# Mutating a minibinder against a bacterial ABM domain protein

The starting design was a 94-residue minibinder with three helices joined by loops. It had no reliable placement on its target, a bacterial ABM domain-containing protein. All structures and binding outcomes here were computationally predicted, and none was measured in an assay.

Target sequence: MADGSFRLIIRQGINVGKIYDFRKLAEEFTSCTQAEEPGTLGYEWFVNEDGSECYLNEYYRDSEAFLTHFASIGPKIGQMLTISPLLEAIVLGDPSAEVKRALSMLEPKYYMPVVGFCR

Starting binder: SKLSLSDEEIDRIVDEAVEDYIRYAGDDDDDFDADENGKASPKIRRALKRFIKRLADMEDVDFGEEPDWDENLRLAILFFIKSVVVSKRRRRAA

The two are predicted to dock like this:
């Protein structure tokens, strides 16, 4: 059932000279998430051509899956923030109130579902 | 290079981050260990100080030679605090 699934889209800057350190951290976060979190259905990093910004596309089966990821990654995100500031957060879906509270400091823009499918 | 912080600066940063968290947490955050006056418990304060010191000791810290290095640190602290609360809630539910 796709009810409760949602995406979190994050845009981050990448500090000058930090693309290698950024890639290493992104790989570490991805490896841990893939190994530990069956409810995180997608976790994909994309960088622009000059390596100055990234998009992270996170896809969660439900709100509980996100909270599992958040409890795991929250203590670690400070390392990424030293080299890659958060610029924007977008939520596509309608996650629980608890998810919204956990994300509140990011001031995400919320977009409610209308129509579509994802295989 | 390291971010150099005195004990007083660390205490101020902790107090401000905890105050901000309590202001935004609302009634749904019963698991945060605050006293009657809205101050963090000594246990939480020690954990936050260790976390901040670890971040400050990281190689190549670059929190904001661009303008707002303390906003990035504050955001990192808020993520840490919220993750602790979520983890504690999940352990109780288990």
């Amino acid at each position: 059932m796709a009810d409760g699934s949602f995406r979190l889209i994050i845009r981050q800057g990448i500090n000058v000279g930090k693309i290698y350190d950024f890639r290493k951290l992104a790989e570490e976060f991805t490896s841990c998430t893939q190994a530990e979190e069956p409810g995180t259905l997608g976790y994909e990093w994309f960088v622009n051509e000059d390596g100055s910004e990234c998009y992270l596309n996170e896809y969660y089966r439900d709100s509980e899956a996100f909270l599992t990821h958040f409890a795991s990654i929250g203590p670690k995100i400070g390392q990424m923030l030293t080299i890659s500031p958060l610029l924007e957060a977008i939520v596509l879906g309608d996650p629980s109130a608890e998810v919204k509270r956990a994300l509140s400091m990011l001031e995400p823009k919320y977009y409610m579902p209308v129509v579509g499918f994802c295989r | 290079s390291k971010l150099s912080l005195s004990d007083e600066e660390i205490d101020r940063i902790v107090d401000e981050a905890v105050e901000d968290y309590i202001r935004y947490a609302g009634d749904d955050d019963d698991d945060f260990d605050a006293d009657e006056n809205g101050k963090a418990s000594p246990k939480i304060r020690r954990a936050l100080k260790r976390f901040i010191k670890r971040l400050a000791d990281m190689e190549d810290v670059d929190f904001g030679e661009e303008p707002d290095w303390d906003e990035n640190l504050r955001l990192a602290i808020l993520f840490f605090i919220k993750s602790v609360v979520v983890s504690k809630r999940r352990r109780r539910a288990a």

Each mutant was made from the template, meaning the best design so far, and compared with it. Mutations always refer to the binder.

## D28H, F63M and L75G

The first mutant changed two loop residues, D28 and F63, along with L75 in helix 3. None had a known partner in the unplaced template. Predicted binding was diminished, and the mutant was also unplaced. Glycine tends to destabilize helices, but its effect could not be separated from the others.

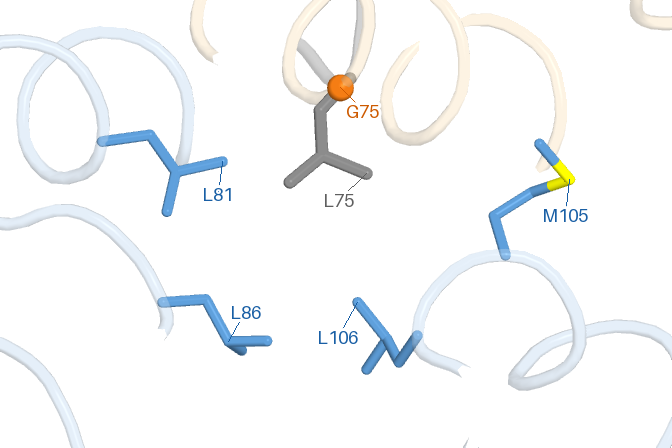
L75G near target L81, L86, M105 and L106, with the old side chain gray, the new one orange and target residues blue. Dashes in these pictures mark polar contacts in a single prediction; the discussion ignores those that don't recur across predictions.

## F51I, K82V and S83F

Here the binder was modified at F51 in helix 2 and at K82 and S83 in helix 3, all without assignable contacts. Its predicted affinity fell. Putting hydrophobic side chains at two neighboring polar positions produced no settled interface, and no single mutation could be blamed.

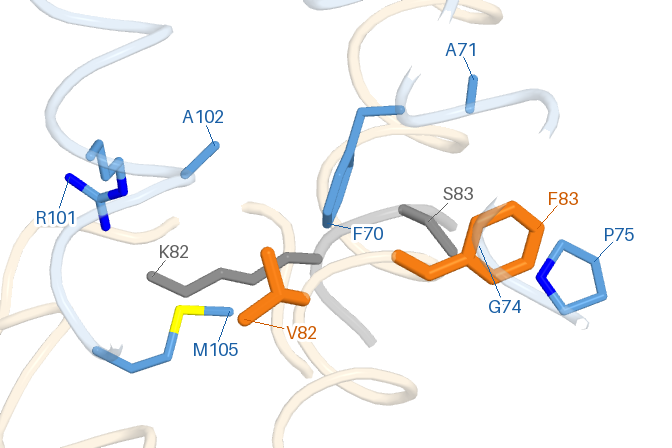
K82V and S83F with target F70, A71, G74, P75, R101, A102 and M105.

## L75Y, S83D and R90K

These mutations all lay in helix 3, whose partners were undefined. Against the template, the mutant was predicted to bind more weakly. Its position remained uncertain, so contacts could not distinguish the effects of the added ring, the new acid and the exchanged base.

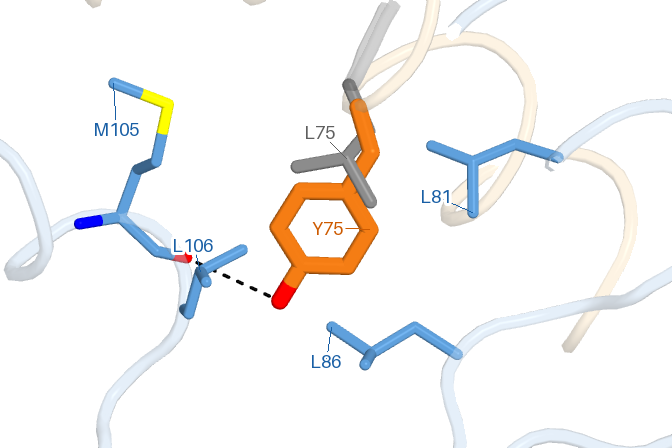
L75Y with target L81, L86, M105 and L106.

## F79H

Binder F79, in helix 3 and with no established contact, became a smaller, more polar histidine. This left predicted binding about as it was. With neither design docked convincingly, the tie said little about the value of the phenyl ring.

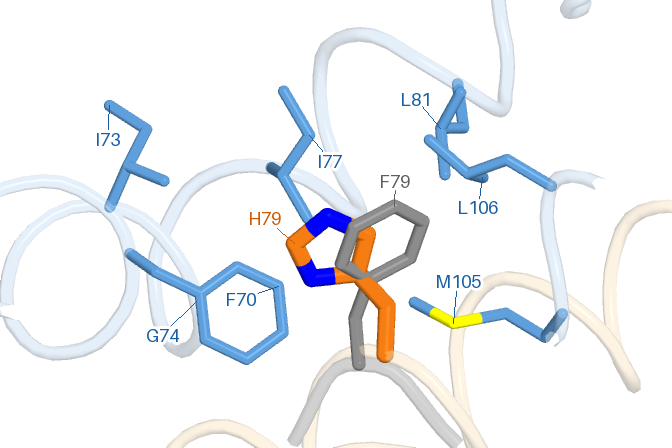
F79H with target F70, I73, G74, I77, L81, M105 and L106.

## S83D

This mutant isolated the aspartate at binder S83, still without a known partner. Predicted affinity fell relative to the template, and no dependable pose emerged. The position may prefer a small, neutral side chain, which would also fit the earlier mutants carrying phenylalanine or aspartate there.

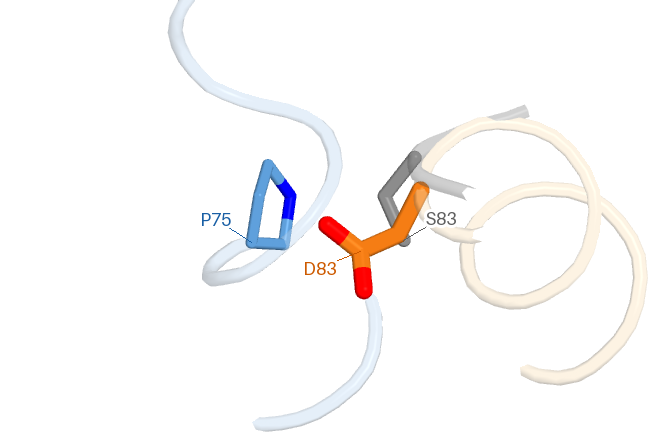
S83D near target P75, with the old binder laid onto the new pose.

## D28P

Next came proline in place of the binder's loop residue D28, which had no defined contact. Predicted binding was essentially unaffected. Removing the charge and restricting the backbone did not settle the binder on the target.

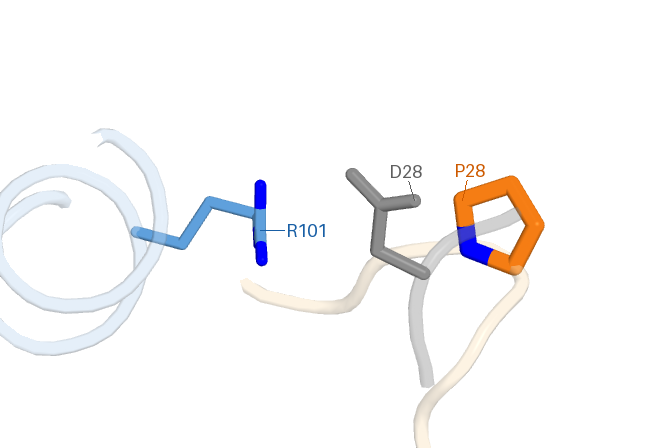
D28P near target R101.

## F63N

The binder's aromatic loop residue F63, likewise without an assigned partner, was changed to polar asparagine. Predicted affinity held roughly steady. The docking stayed uncertain, leaving no interface in which to judge the lost ring.

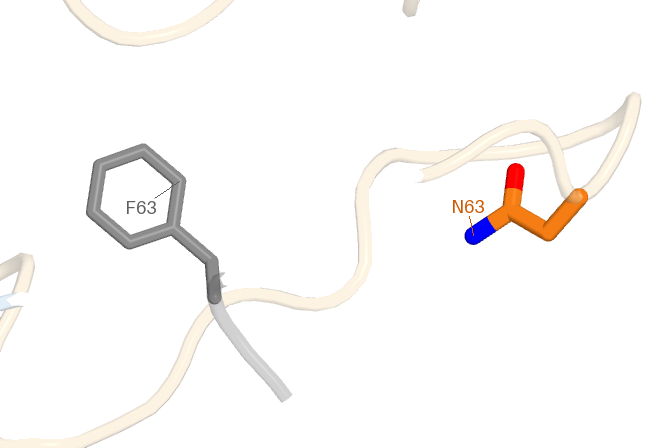
F63N, with the old binder laid onto the new pose and no target residue close enough to draw.

## A25T, N72M and F80E

This mutant altered A25 in helix 1 and N72 and F80 in helix 3, none of which had reliable contacts. The prediction was for weaker binding than the template's. The mutant also lacked a credible placement, so the structure could not explain the decline.

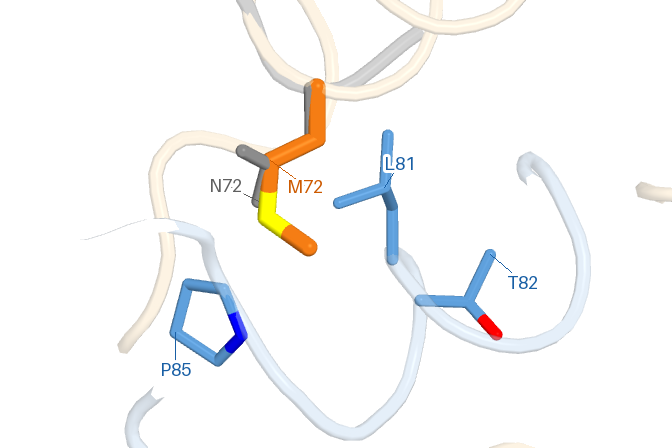
N72M with target L81, T82 and P85.

## F51W, L75Q and S83E

Binder F51 gained a larger ring, L75 became polar and S83 became acidic, all at positions with unresolved contacts. Together they reduced predicted binding, and the pose stayed unresolved. Glutamate fitted the suspicion that position 83 preferred something small and neutral, though either companion mutation could have been responsible.

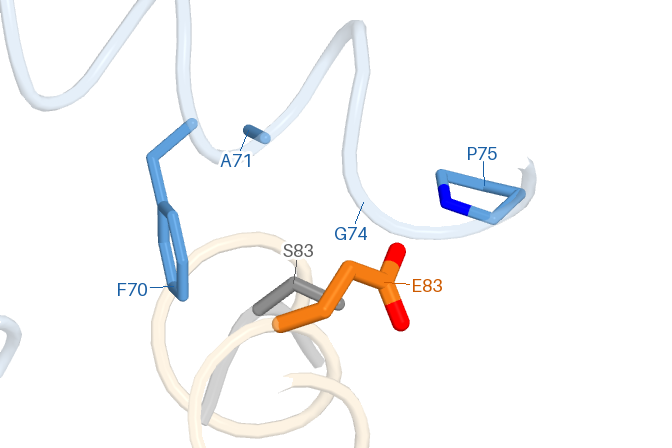
S83E with target F70, A71, G74 and P75.

## S87A

Binder S87 in helix 3, with no identifiable partner, lost its hydroxyl. Predicted affinity stayed about level. The alanine grazed target A71, apparently too lightly to matter, and the starting design remained the template.

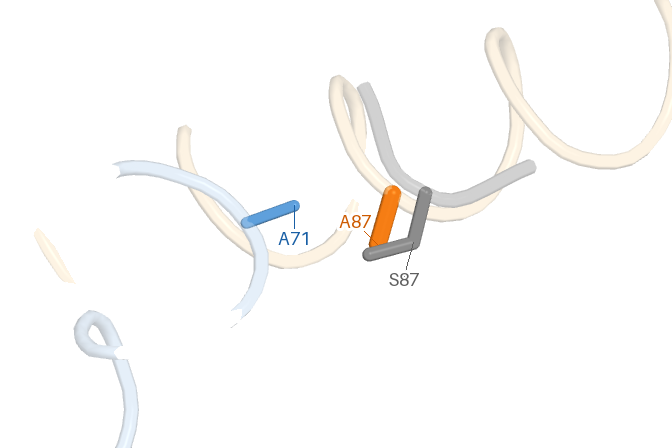
S87A beside target A71.

## Y24L

Binder Y24 in helix 1, with no contact established, was replaced by leucine. Predicted binding was enhanced, and this mutant became the template. L24 made no consistent contact with the target, so contacts did not explain the gain. Leucine may have helped indirectly, through the packing of the binder's own helices.

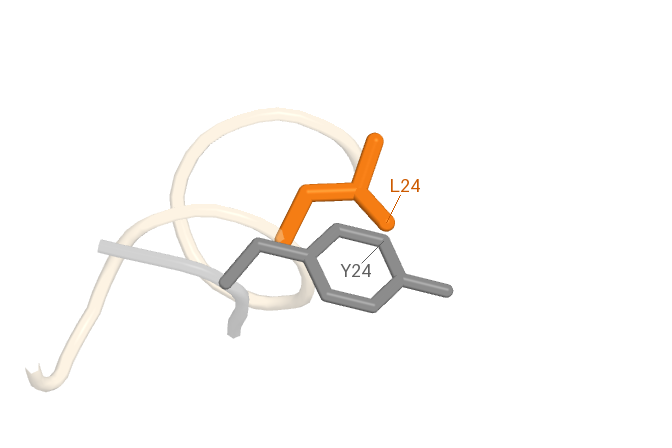
Y24L, with the old binder laid onto the new pose and no target residue close enough to draw.

## E59F

Binder E59, in the loop after helix 2, had no persistent target contact and was changed to phenylalanine. Predicted affinity rose sharply, and the mutation was carried forward with Y24L.

The new ring lay against target T82, as did binder M58. Further away, binder K82 gained hydrogen bonds to target S104 and the backbone of target R101, while binder N72 lost its packing against target L81. A ring can cover threonine's methyl group without the cost of burying a carboxylate, and this may have seated the whole binder better.

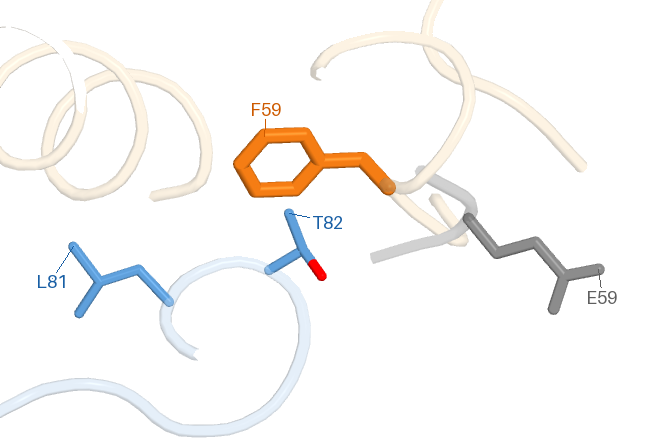
E59F with target L81 and T82, with the old binder laid onto the new pose.

## R89Q

Binder R89 in helix 3 sat near target R101, another positive charge, and was replaced by neutral glutamine. Against the template, predicted binding was far weaker. The binder no longer had a dependable placement. Relieving an apparent repulsion might have been expected to help, and the contacts did not explain the loss. Arginine may have served the binder's own structure.

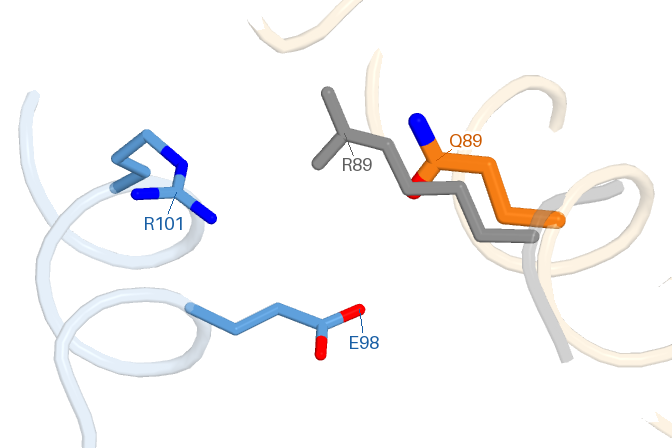
R89Q with target E98 and R101.

## N72T

Binder N72 in helix 3 only brushed target L81 and P85. Changing it to threonine greatly reduced predicted binding, and the pose became uncertain. Threonine branches close to the backbone and lacks asparagine's amide, so local shape or hydrogen bonding may have mattered more than those faint contacts suggested.

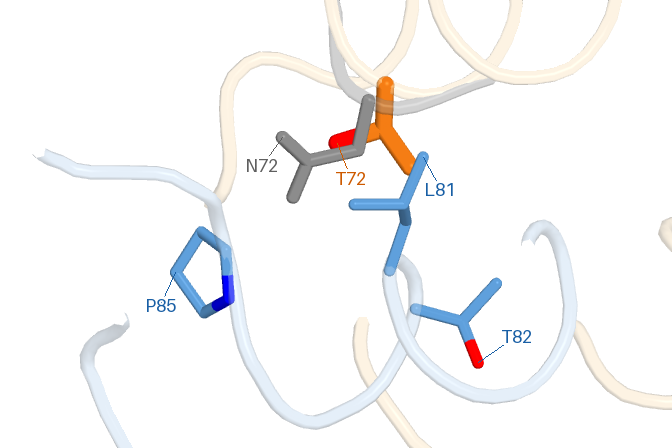
N72T with target L81, T82 and P85.

## A76N

Binder A76, one helical turn along, lightly touched target G78 and L81. With asparagine there, predicted affinity fell steeply. The defined docking was lost too. Glycine lets a neighboring helix approach closely, and a larger, polar side chain probably did not fit in that space.

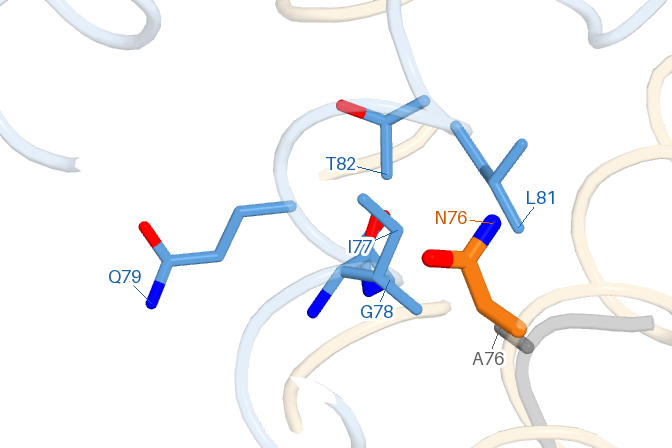
A76N with target I77, G78, Q79, L81 and T82, with the mutant laid onto the earlier design's pose.

## D60I

The binder's loop residue D60, here changed to isoleucine, rested against target K18 and formed a salt bridge with it. Predicted binding was severely diminished, and the mutant could not be placed reliably. Isoleucine could not pair with the lysine's charge, which suggested that the salt bridge had helped hold this loop on the target.

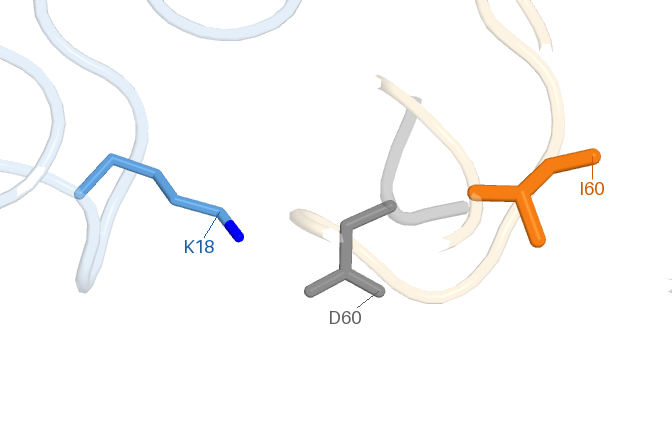
D60I near target K18, with the mutant laid onto the earlier design's pose.

## F79Y, S87G and R89K

In the template, binder F79 sat among target F70, I77, L81, M105 and L106. Binder S87 skimmed target A71, and R89 lay near target R101. With all three mutated, predicted affinity dropped sharply.

Y79 kept the hydrophobic contacts except for target L81, G87 still grazed target A71, and K89 just reached target E98. Elsewhere, binder M58 and F59 left target T82, and the salt bridge from binder D60 to target K18 broke. Binder L55 and F59 now met target Q79, and F59 also reached target L25. A hydroxyl in a greasy patch, glycine in a helix or the loss of arginine could each have contributed to this shift.

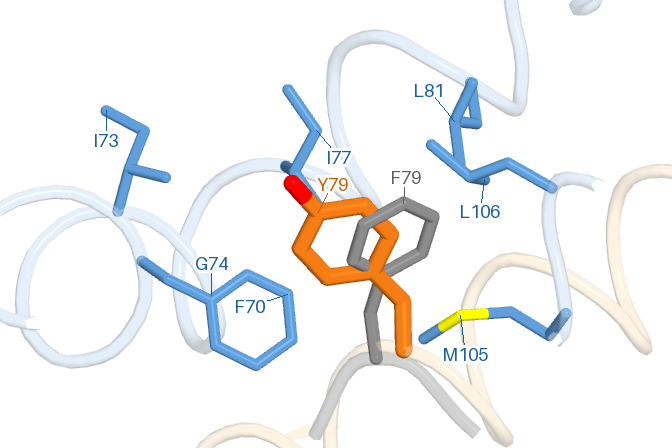
F79Y with target F70, I73, G74, I77, L81, M105 and L106.

## F59Y, E66K and F80M

Binder F59 lay against target T82, the loop residue E66 lightly touched target N15 and T82, and F80 in helix 3 rested on target P75. Against the template, the triple mutant was predicted to bind more strongly, and all three mutations were kept.

Y59 stayed on target T82 and M80 on target P75, while K66 had no lasting contact. Binder L24 now reached target M105, and binder F79 exchanged target L81 for G74. Losing the L81 contact was therefore not harmful in every setting. The gain may have reflected a subtle reseating of the helices, but no single mutation could be credited.

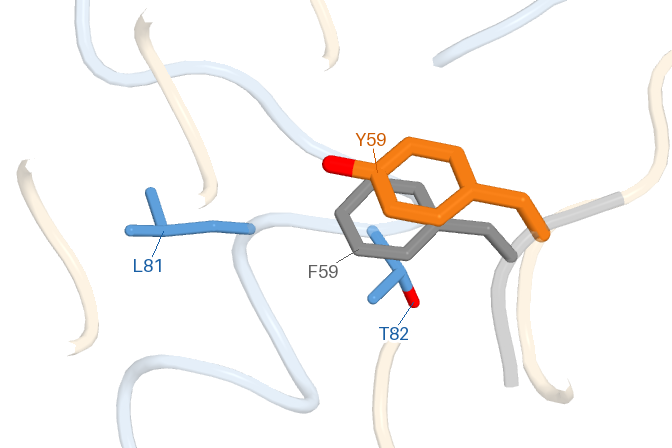
F59Y with target L81 and T82.

## The resulting design

That triple mutant was the best design overall, differing from the start by Y24L, E59Y, E66K and F80M. Its predicted binding was far better than the starting design's, and its interface was modelled with confidence.

Final binder: SKLSLSDEEIDRIVDEAVEDYIRLAGDDDDDFDADENGKASPKIRRALKRFIKRLADMYDVDFGEKPDWDENLRLAILFMIKSVVVSKRRRRAA

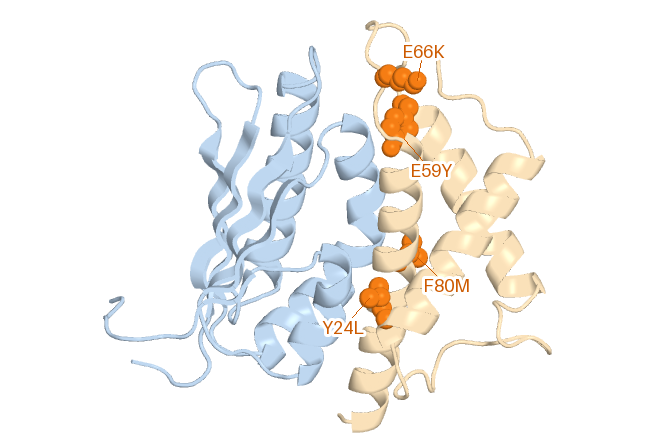
The whole final complex, with the target pale blue, the binder pale orange and side chains that differ from the start as orange spheres.

## What the predictions favor for this target

The predictions favored a helix laid along the target's hydrophobic helical surface. Binder F79 was central, contacting target F70, G74, I77, M105 and L106. Binder L24, L75 and L78 also covered target M105, M80 met target P75, and V86 met target L67 and F70. Small residues appeared to suit the close approaches, with binder A76 near target G78 and binder S83 against target F70, A71, G74 and P75.

Beside this helix, the predictions favored an aromatic residue at binder position 59, joining L55 and M58 around target T82. They also favored an acid at position 60 to pair with target K18, against which binder F63 packed.

Polar contacts completed the modelled interface. Binder N72 hydrogen-bonded to the backbone of target L81, and binder K82 to target S104 and the R101 backbone. Binder D28 formed a salt bridge with target R101, while binder R90 paired with target E64 and hydrogen-bonded to T68. Ties for D28P, F63N and F79H came before there was a reliable pose, so they did not show those residues to be dispensable.

The single mutations that the predictions disfavored were aspartate at binder position 83, asparagine at 76, threonine at 72, isoleucine at 60 and glutamine at 89. Arginine at 89 appeared worth keeping despite the like charge nearby on the target.